A glutamine on a loop near the start of the target chain offers a binder an amide that can both donate and accept hydrogen bonds. The target is a (2Fe-2S)-binding protein from a Planctomycetota bacterium, possibly just one domain of it, and the binder is a nanobody. All structures here are computer predictions, and each outcome is calculated from the modelled interface rather than measured.

Target sequence: MPKVTIQNLAKTIEVAPNANLREALLAQDVPVYSGFSRLFNCRGKGFCGTCEVLVIEGAEYLTERTPREHKKLKTWDTSRRLSCQCAIIGDHDIIINTGA

Starting nanobody: QVKLQQSGGGLVQPGGSLRLSCAASESIFSPHDMGWYRQAPGNQRELVATIYSGGTTNYADSVKGRFTISRDNAKNTVYLQMNNLEPGDTAVYYCNLLILEGRRYYYNYWGQGTQVTVSS

Co-folded model of the target and the binder:
């Protein structure tokens, strides 16, 4: 089982391989959104950018950026992902900062 | 480019203590987090302790009460005091520096690692 370490919360959770990262985090009550974004977000559709996470380690184990991610994220910032737009490929661990 | 130089570590008997240090090569004026991770043979890297820019700390459950993270900003150095060491604490320990500058910029640095071995 892939493990996700959330650096800003000092918490580690297990997620299913290939699961939507945003959904896996929310299913285990890991905060993804802060402030008004907790109430006012795009619910994982990828156009608001509020589900953004920083991948501290293991970015190579995530699915490729989607067209929506390319539109929302700077190309030079390859460690940032929209958690609603990615999943862990296979049985690999990652370390992220959710910003929450 | 910031470099992280780790020191400390070594071989210690169960119940013993060690202090790890990690010095950044330059002063960091932006808000930044520092932390310690460890990796035992056959495992992936796991979080041990973090000290956040505001001074708040968090610890993995397995080390709470035994390990203390602290920081000396004047020396750009983070410390990990490890007391009451157990064989399960045997690992390579890595220092981490995460600098966040608003929402647009970040820098993520890792130290070179130092071996801690807890054995009779």
């Amino acid at each position: 089982m892939p493990k996700v370490t959330i650096q800003n919360l000092a918490k580690t959770i297990e997620v299913a391989p290939n699961a939507n990262l945003r959904e896996a985090l929310l299913a285990q009550d890991v905060p993804v959104y802060s402030g008004f974004s907790r109430l006012f977000n795009c619910r994982g559709k990828g156009f608001c950018g509020t589900c953004e996470v920083l991948v501290i380690e293991g970015a190579e184990y995530l699915t490729e950026r989607t067209p929506r991610e390319h539109k929302k994220l700077k190309t030079w910032d390859t460690s940032r992902r929209l958690s609603c737009q990615c999943a862990i490929i296979g049985d690999h661990d990652i370390i992220i900062n959710t910003g929450a | 480019q910031v470099k992280l130089q780790q020191s400390g570590g070594g071989l210690v008997q169960p119940g013993g203590s060690l202090r790890l240090s990690c010095a950044a090569s330059e002063s960091i004026f932006s808000p930044h987090d520092m932390g310690w991770y460890r990796q035992a043979p056959g495992n992936q890297r796991e979080l041990v302790a973090t000290i956040y820019s505001g001074g708040t700390t968090n610890y993995a459950d397995s080390v709470k009460g035994r390990f203390t993270i602290s920081r000396d900003n004047a020396k750009n150095t983070v410390y990990l005091q490890m007391n009451n060491l157990e064989p399960g604490d045997t690992a390579v320990y890595y220092c981490n520096l995460l600098i966040l500058e608003g929402r647009r910029y970040y820098y993520n640095y890792w130290g070179q690692g130092t071996q801690v071995t807890v054995s009779s």

Numbering is sequential along each chain, with no antibody scheme applied. Initially, the binder's Asp33 (CDR1) and Tyr52 (CDR2) hydrogen-bond to that glutamine, target Gln7. In CDR3, Tyr106 lies against target Leu54 and Arg80, while framework residues cover target Ile56 and Ile95. Each step mutates the parent sequence, meaning the best design so far.

The first step puts asparagine in place of Tyr52, leucine in place of Asn58 and proline in place of Leu98, and predicted binding is stronger. Asn52 hydrogen-bonds to the backbone of target Asn8, whereas the tyrosine bonded to that of Gln7. Leu58 offers target Ala10 a nonpolar partner, and Pro98 keeps the contact with target Asn97. The binder shifts, and its Asp33 gains a hydrogen bond to Asn97. All three mutations enter the parent sequence, their separate contributions unknown.

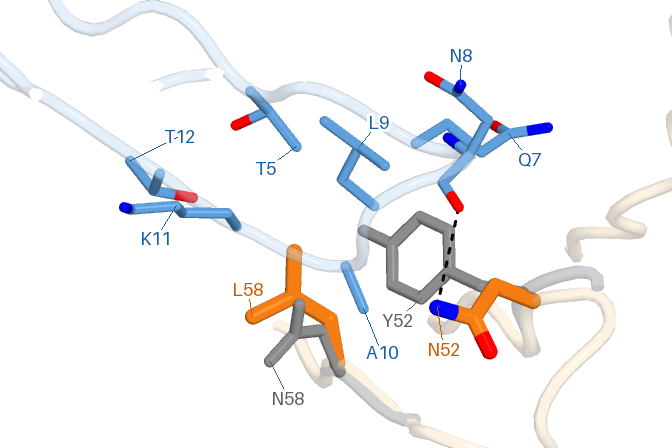
Asparagine in place of Tyr52 and leucine in place of Asn58 near target Gln7, Asn8 and Ala10, with the old binder overlaid on the new pose (old side chains gray, new orange, target blue). Dashes in these pictures mark polar contacts in a single prediction; some don't hold up in repeat predictions, and the text doesn't count them.

With tyrosine in place of Asn52, glycine in place of Arg104 and serine in place of Tyr106, predicted affinity decreases. Ser106 hydrogen-bonds to target Glu52 but gives up the ring's packing against Val53 and Leu54, and position 104 loses its backbone bond to target Arg80. The pose moves, separating binder Asp33 from Gln7. The parent sequence stays.

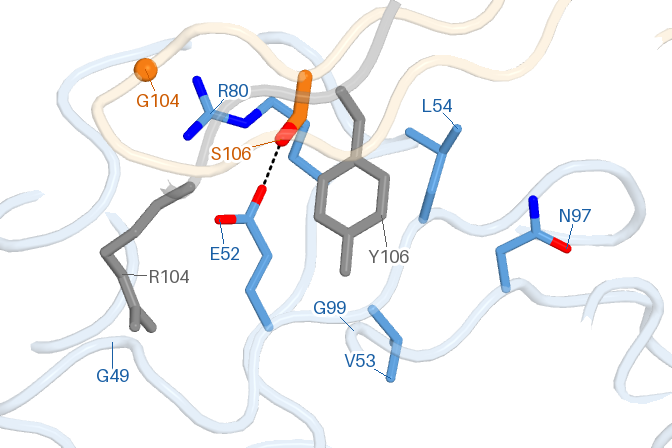
Serine in place of Tyr106 and glycine in place of Arg104, with target Glu52, Leu54 and Arg80.

Isoleucine in place of Asp33, tyrosine in place of Leu58 and phenylalanine in place of Pro98 are predicted to impair binding severely, and are dropped. No reliable complex emerges. Isoleucine cannot reproduce the aspartate's hydrogen bonds to target Gln7 and Asn97, and the two rings may crowd the interface.

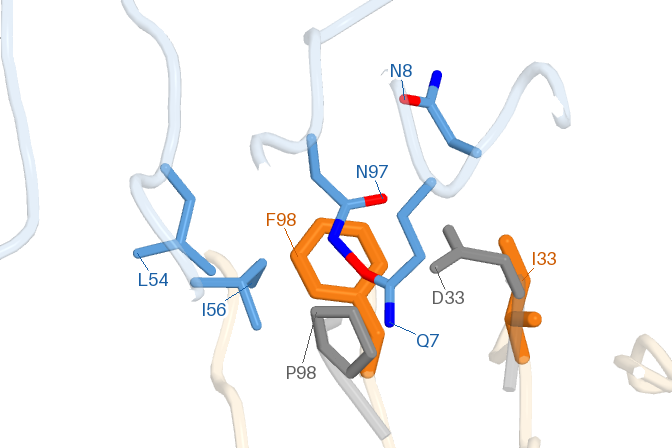
Phenylalanine in place of Pro98 and isoleucine in place of Asp33, with target Gln7, Asn8 and Asn97.

Next come glycine in place of Asp33, aspartate in place of Asn52 and tryptophan in place of Tyr105. Predicted binding is much weaker, and the binder's position becomes uncertain. Tyr105 only grazed target Arg80, so the likelier cause is the loss of side-chain hydrogen bonding around target Gln7 and Asn8. None is kept.

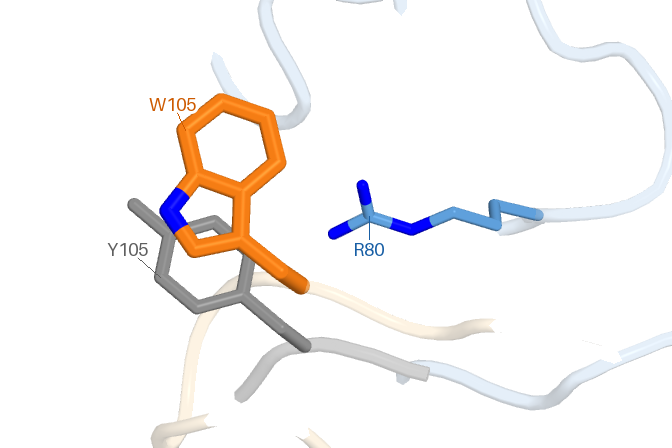
Tryptophan in place of Tyr105 beside target Arg80, overlaid on the parent's pose.

A variant with tyrosine in place of Asn96 and threonine in place of Tyr106, both in CDR3, is predicted to bind far more weakly and is set aside. It has no dependable binding mode. Asn96 hydrogen-bonded to target Gln7, while Tyr106 covered target Glu52, Val53 and Leu54; this step cannot tell which change matters.

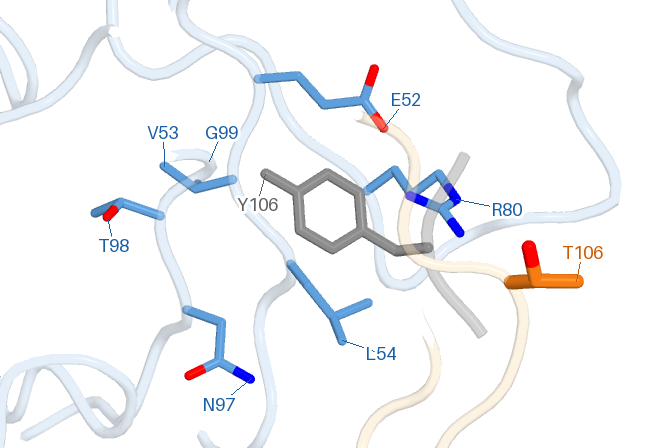
Threonine in place of Tyr106, with target Glu52, Val53 and Leu54.

With aspartate in place of Asn52, glutamine in place of Thr57 and serine in place of Tyr105, predicted affinity falls sharply, and the parent sequence stands. The complex cannot be modelled with certainty. Positions 57 and 105 were peripheral, so suspicion falls on Asp52, which lacks the amide donor that may serve the backbone of target Asn8.

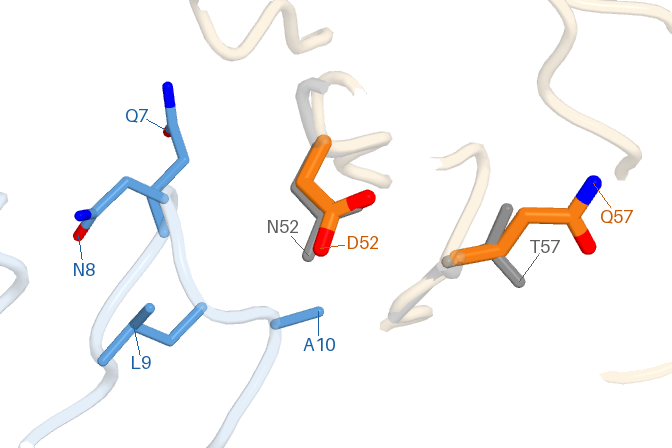
Aspartate in place of Asn52 and glutamine in place of Thr57 near target Asn8 and Ala10, overlaid on the parent's pose.

Serine in place of Asp33, methionine in place of Arg103 and methionine in place of Asn108 are together predicted to improve binding. Serine preserves the hydrogen bonds to target Gln7 and Asn97 without a charge. Arg103 had no stable partner, but Met103 rests on target Gly49 and Lys72. Met108 extends the contact with target Leu54 to Ile56, a hydrophobic pair suited to its nonpolar chain. Binder Leu100 also settles against target Glu52 and Val53, although Asn52 loses its hydrogen bond. This becomes the parent sequence.

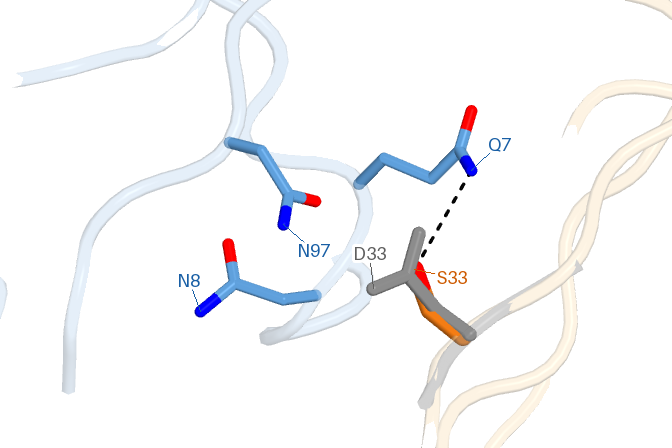
Serine in place of Asp33, with target Gln7, Asn8 and Asn97.

The combination of tyrosine in place of Leu58, isoleucine in place of Pro98 and alanine in place of Tyr106 is predicted to be very harmful and goes no further. The model cannot place the binder convincingly. Pro98 now sits among target Gln7, Ile56 and Asn97, where a branched side chain may fit poorly, and alanine offers little to target Leu54 and Arg80.

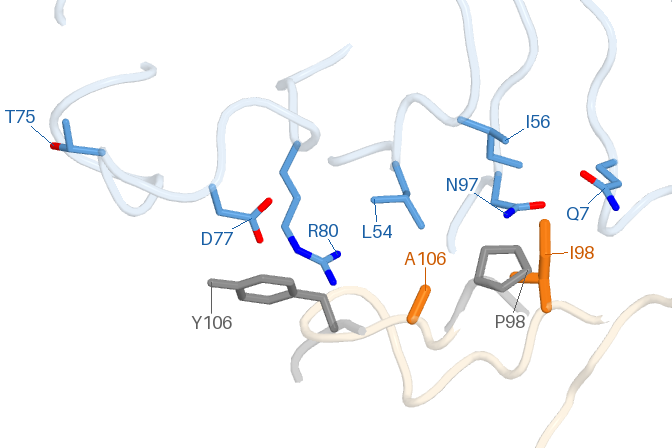
Isoleucine in place of Pro98 and alanine in place of Tyr106, with target Gln7, Leu54, Ile56 and Arg80.

Phenylalanine in place of Met34 and threonine in place of Tyr106 give a design predicted to bind more tightly. Thr106 keeps the packing on target Leu54 and Arg80 and adds a hydrogen bond to Glu52, suiting a patch that mixes nonpolar and charged groups. Position 34 only skims target Gln7 either way, so any effect there is probably indirect. Binder Asn52 regains its bond to Asn8. Both mutations are carried forward. The earlier setback with Thr106 may therefore reflect Tyr96 or the different parent.

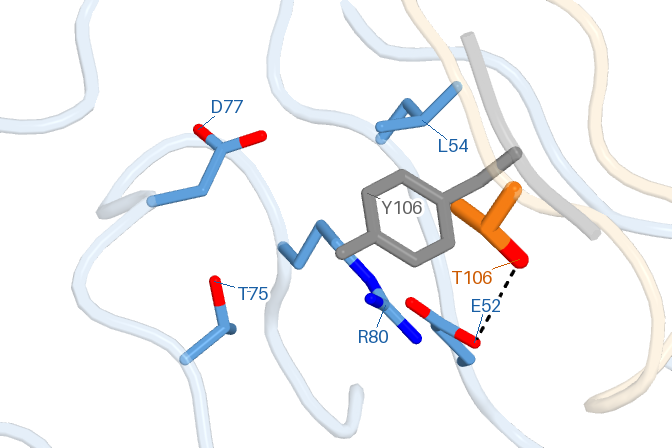
Threonine in place of Tyr106, with target Glu52, Leu54 and Arg80.

With leucine in place of Thr57, aspartate in place of Gly102 and arginine in place of Tyr107, predicted binding is far weaker. These positions hardly meet the target, so their own contacts explain little. Elsewhere, binder Leu100 leaves target Glu52 and Val53, and Leu47 leaves target Ile95. Replacing the flexible glycine may reshape CDR3. The variant is discarded.

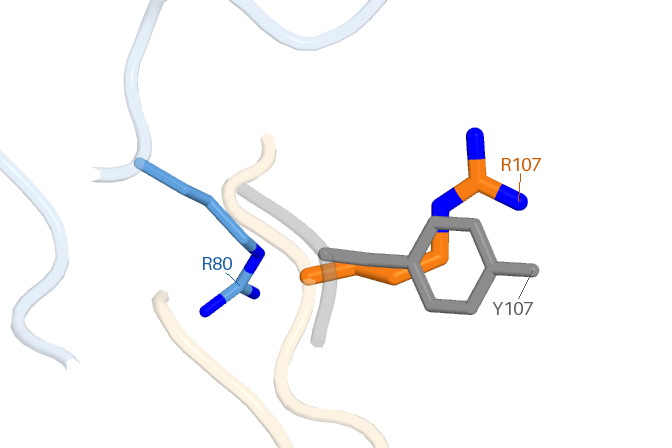
Arginine in place of Tyr107, beside target Arg80.

Leucine in place of Asn52 and glutamine in place of Thr106 lower predicted affinity greatly and are not adopted. No trustworthy pose remains. Leucine's side chain cannot hydrogen-bond to target Asn8, and glutamine may be too long to sit between target Glu52 and Leu54 as threonine does.

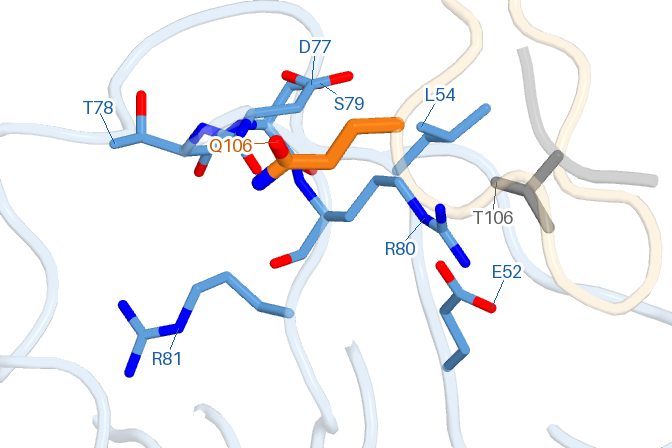
Glutamine in place of Thr106 near target Glu52, Leu54 and Arg80, overlaid on the parent's pose.

Isoleucine in place of Ser33, histidine in place of Asn52 and arginine in place of Thr106 are predicted to impair binding heavily. Ile33 and His52 still touch the target loop, but their predecessors' hydrogen bonds to Gln7, Asn8 and Asn97 vanish. Arg106 forms a salt bridge with target Glu52, yet approaches the like-charged Arg80 and abandons Leu54. The binder shifts, losing framework contact with target Ile95. The parent sequence is retained.

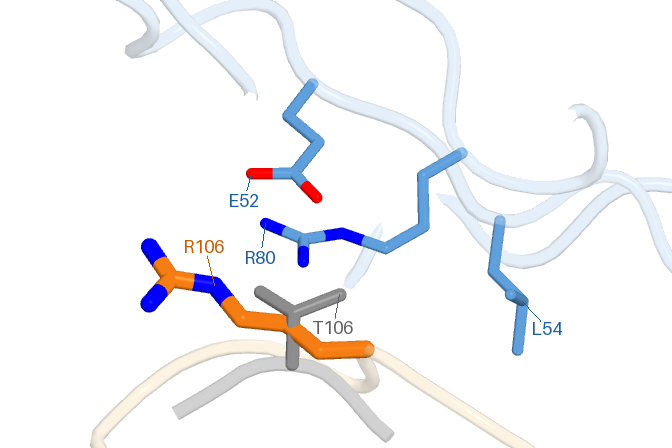
Arginine in place of Thr106, with target Glu52, Leu54 and Arg80.

Tryptophan in place of Asn96 and tyrosine in place of Leu100 make predicted binding much weaker, so neither is kept. The docking is unresolved. Asn96 bonded to target Gln7, and Leu100 nestled against target Glu52, Val53, Thr98 and Gly99. Both sites may lack room for a ring, consistent with the earlier Tyr96 variant.

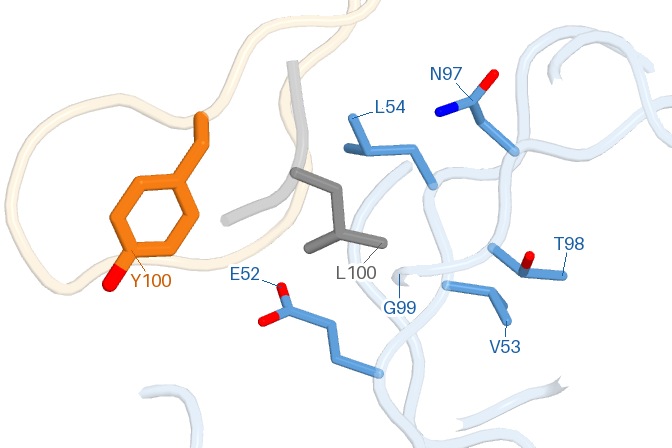
Tyrosine in place of Leu100 near target Glu52, Val53, Thr98 and Gly99, overlaid on the parent's pose.

With valine in place of Leu58 and aspartate in place of Pro98, the binder is predicted to bind far more weakly, and its orientation is in doubt. Valine has less reach toward target Ala10, while aspartate would bring a charge beside hydrophobic Ile56 and remove proline's backbone restraint. Both are rejected.

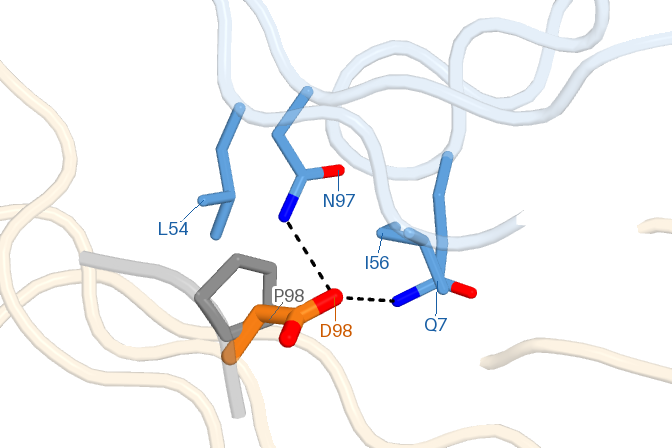
Aspartate in place of Pro98, with target Gln7, Ile56 and Asn97.

Lysine in place of Ser33 and arginine in place of Asn52 are predicted to be strongly harmful, leaving the parent sequence unchanged. No credible complex forms in the model. Long, positive side chains probably cannot fit where short ones bond to the uncharged target residues Gln7, Asn8 and Asn97.

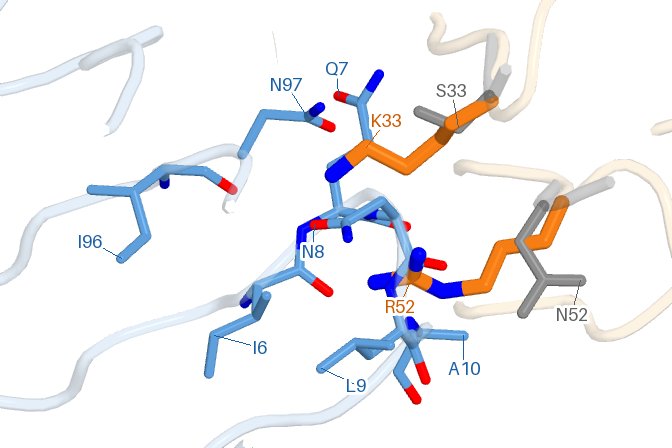
Lysine in place of Ser33 and arginine in place of Asn52 near target Gln7, Asn8 and Asn97, overlaid on the parent's pose.

Tyrosine in place of Phe34, aspartate in place of Thr50 and isoleucine in place of Thr106 cause a steep drop in predicted affinity and are left out. The pose is again uncertain. Isoleucine lacks the hydroxyl that bonded to target Glu52, and aspartate introduces a charge where Thr50 pressed against target Gln7.

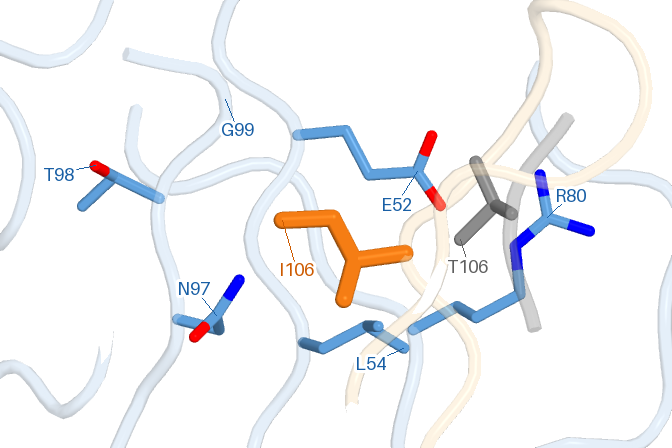
Isoleucine in place of Thr106 near target Glu52, Leu54 and Arg80, overlaid on the parent's pose.

The best design comes from the ninth step, and is predicted to bind far more tightly than the starting nanobody, with a confidently modelled interface.

Final nanobody: QVKLQQSGGGLVQPGGSLRLSCAASESIFSPHSFGWYRQAPGNQRELVATINSGGTTLYADSVKGRFTISRDNAKNTVYLQMNNLEPGDTAVYYCNLPILEGMRYTYMYWGQGTQVTVSS

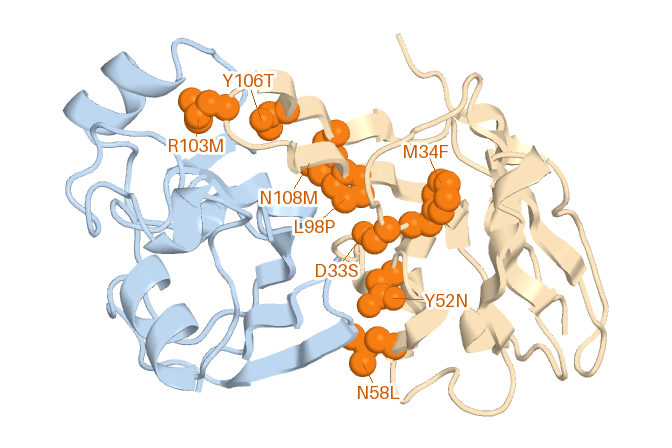
The whole final complex, with the target pale blue, the binder pale orange and side chains that differ from the start as orange spheres.

Because mutations always came in groups, preferences at single positions are inferences. Around target Gln7, Asn8 and Asn97, the predictions favor short hydrogen-bonding side chains, namely the binder's Ser33, Asn52 and Asn96, with compact Pro98 alongside. They favor nonpolar packing elsewhere: binder Leu58 on target Ala10, Leu100 on Val53, Met103 on Lys72 and Leu73, and Met108 on Leu54 and Ile56. At binder position 106, threonine both bonds to target Glu52 and packs against Leu54. The framework contributes too, with binder Tyr37, Leu47 and Trp110 covering target Ile56 and Ile95, and Arg45 pairing with target Glu57.

The predictions argue against nonpolar or long charged side chains at binder positions 33 and 52, aromatic rings at 96 and 100, replacing Pro98, and a positive charge at 106 beside target Arg80. Even peripheral mutations deserve caution, since they may disturb the CDR3 packing this interface appears to need.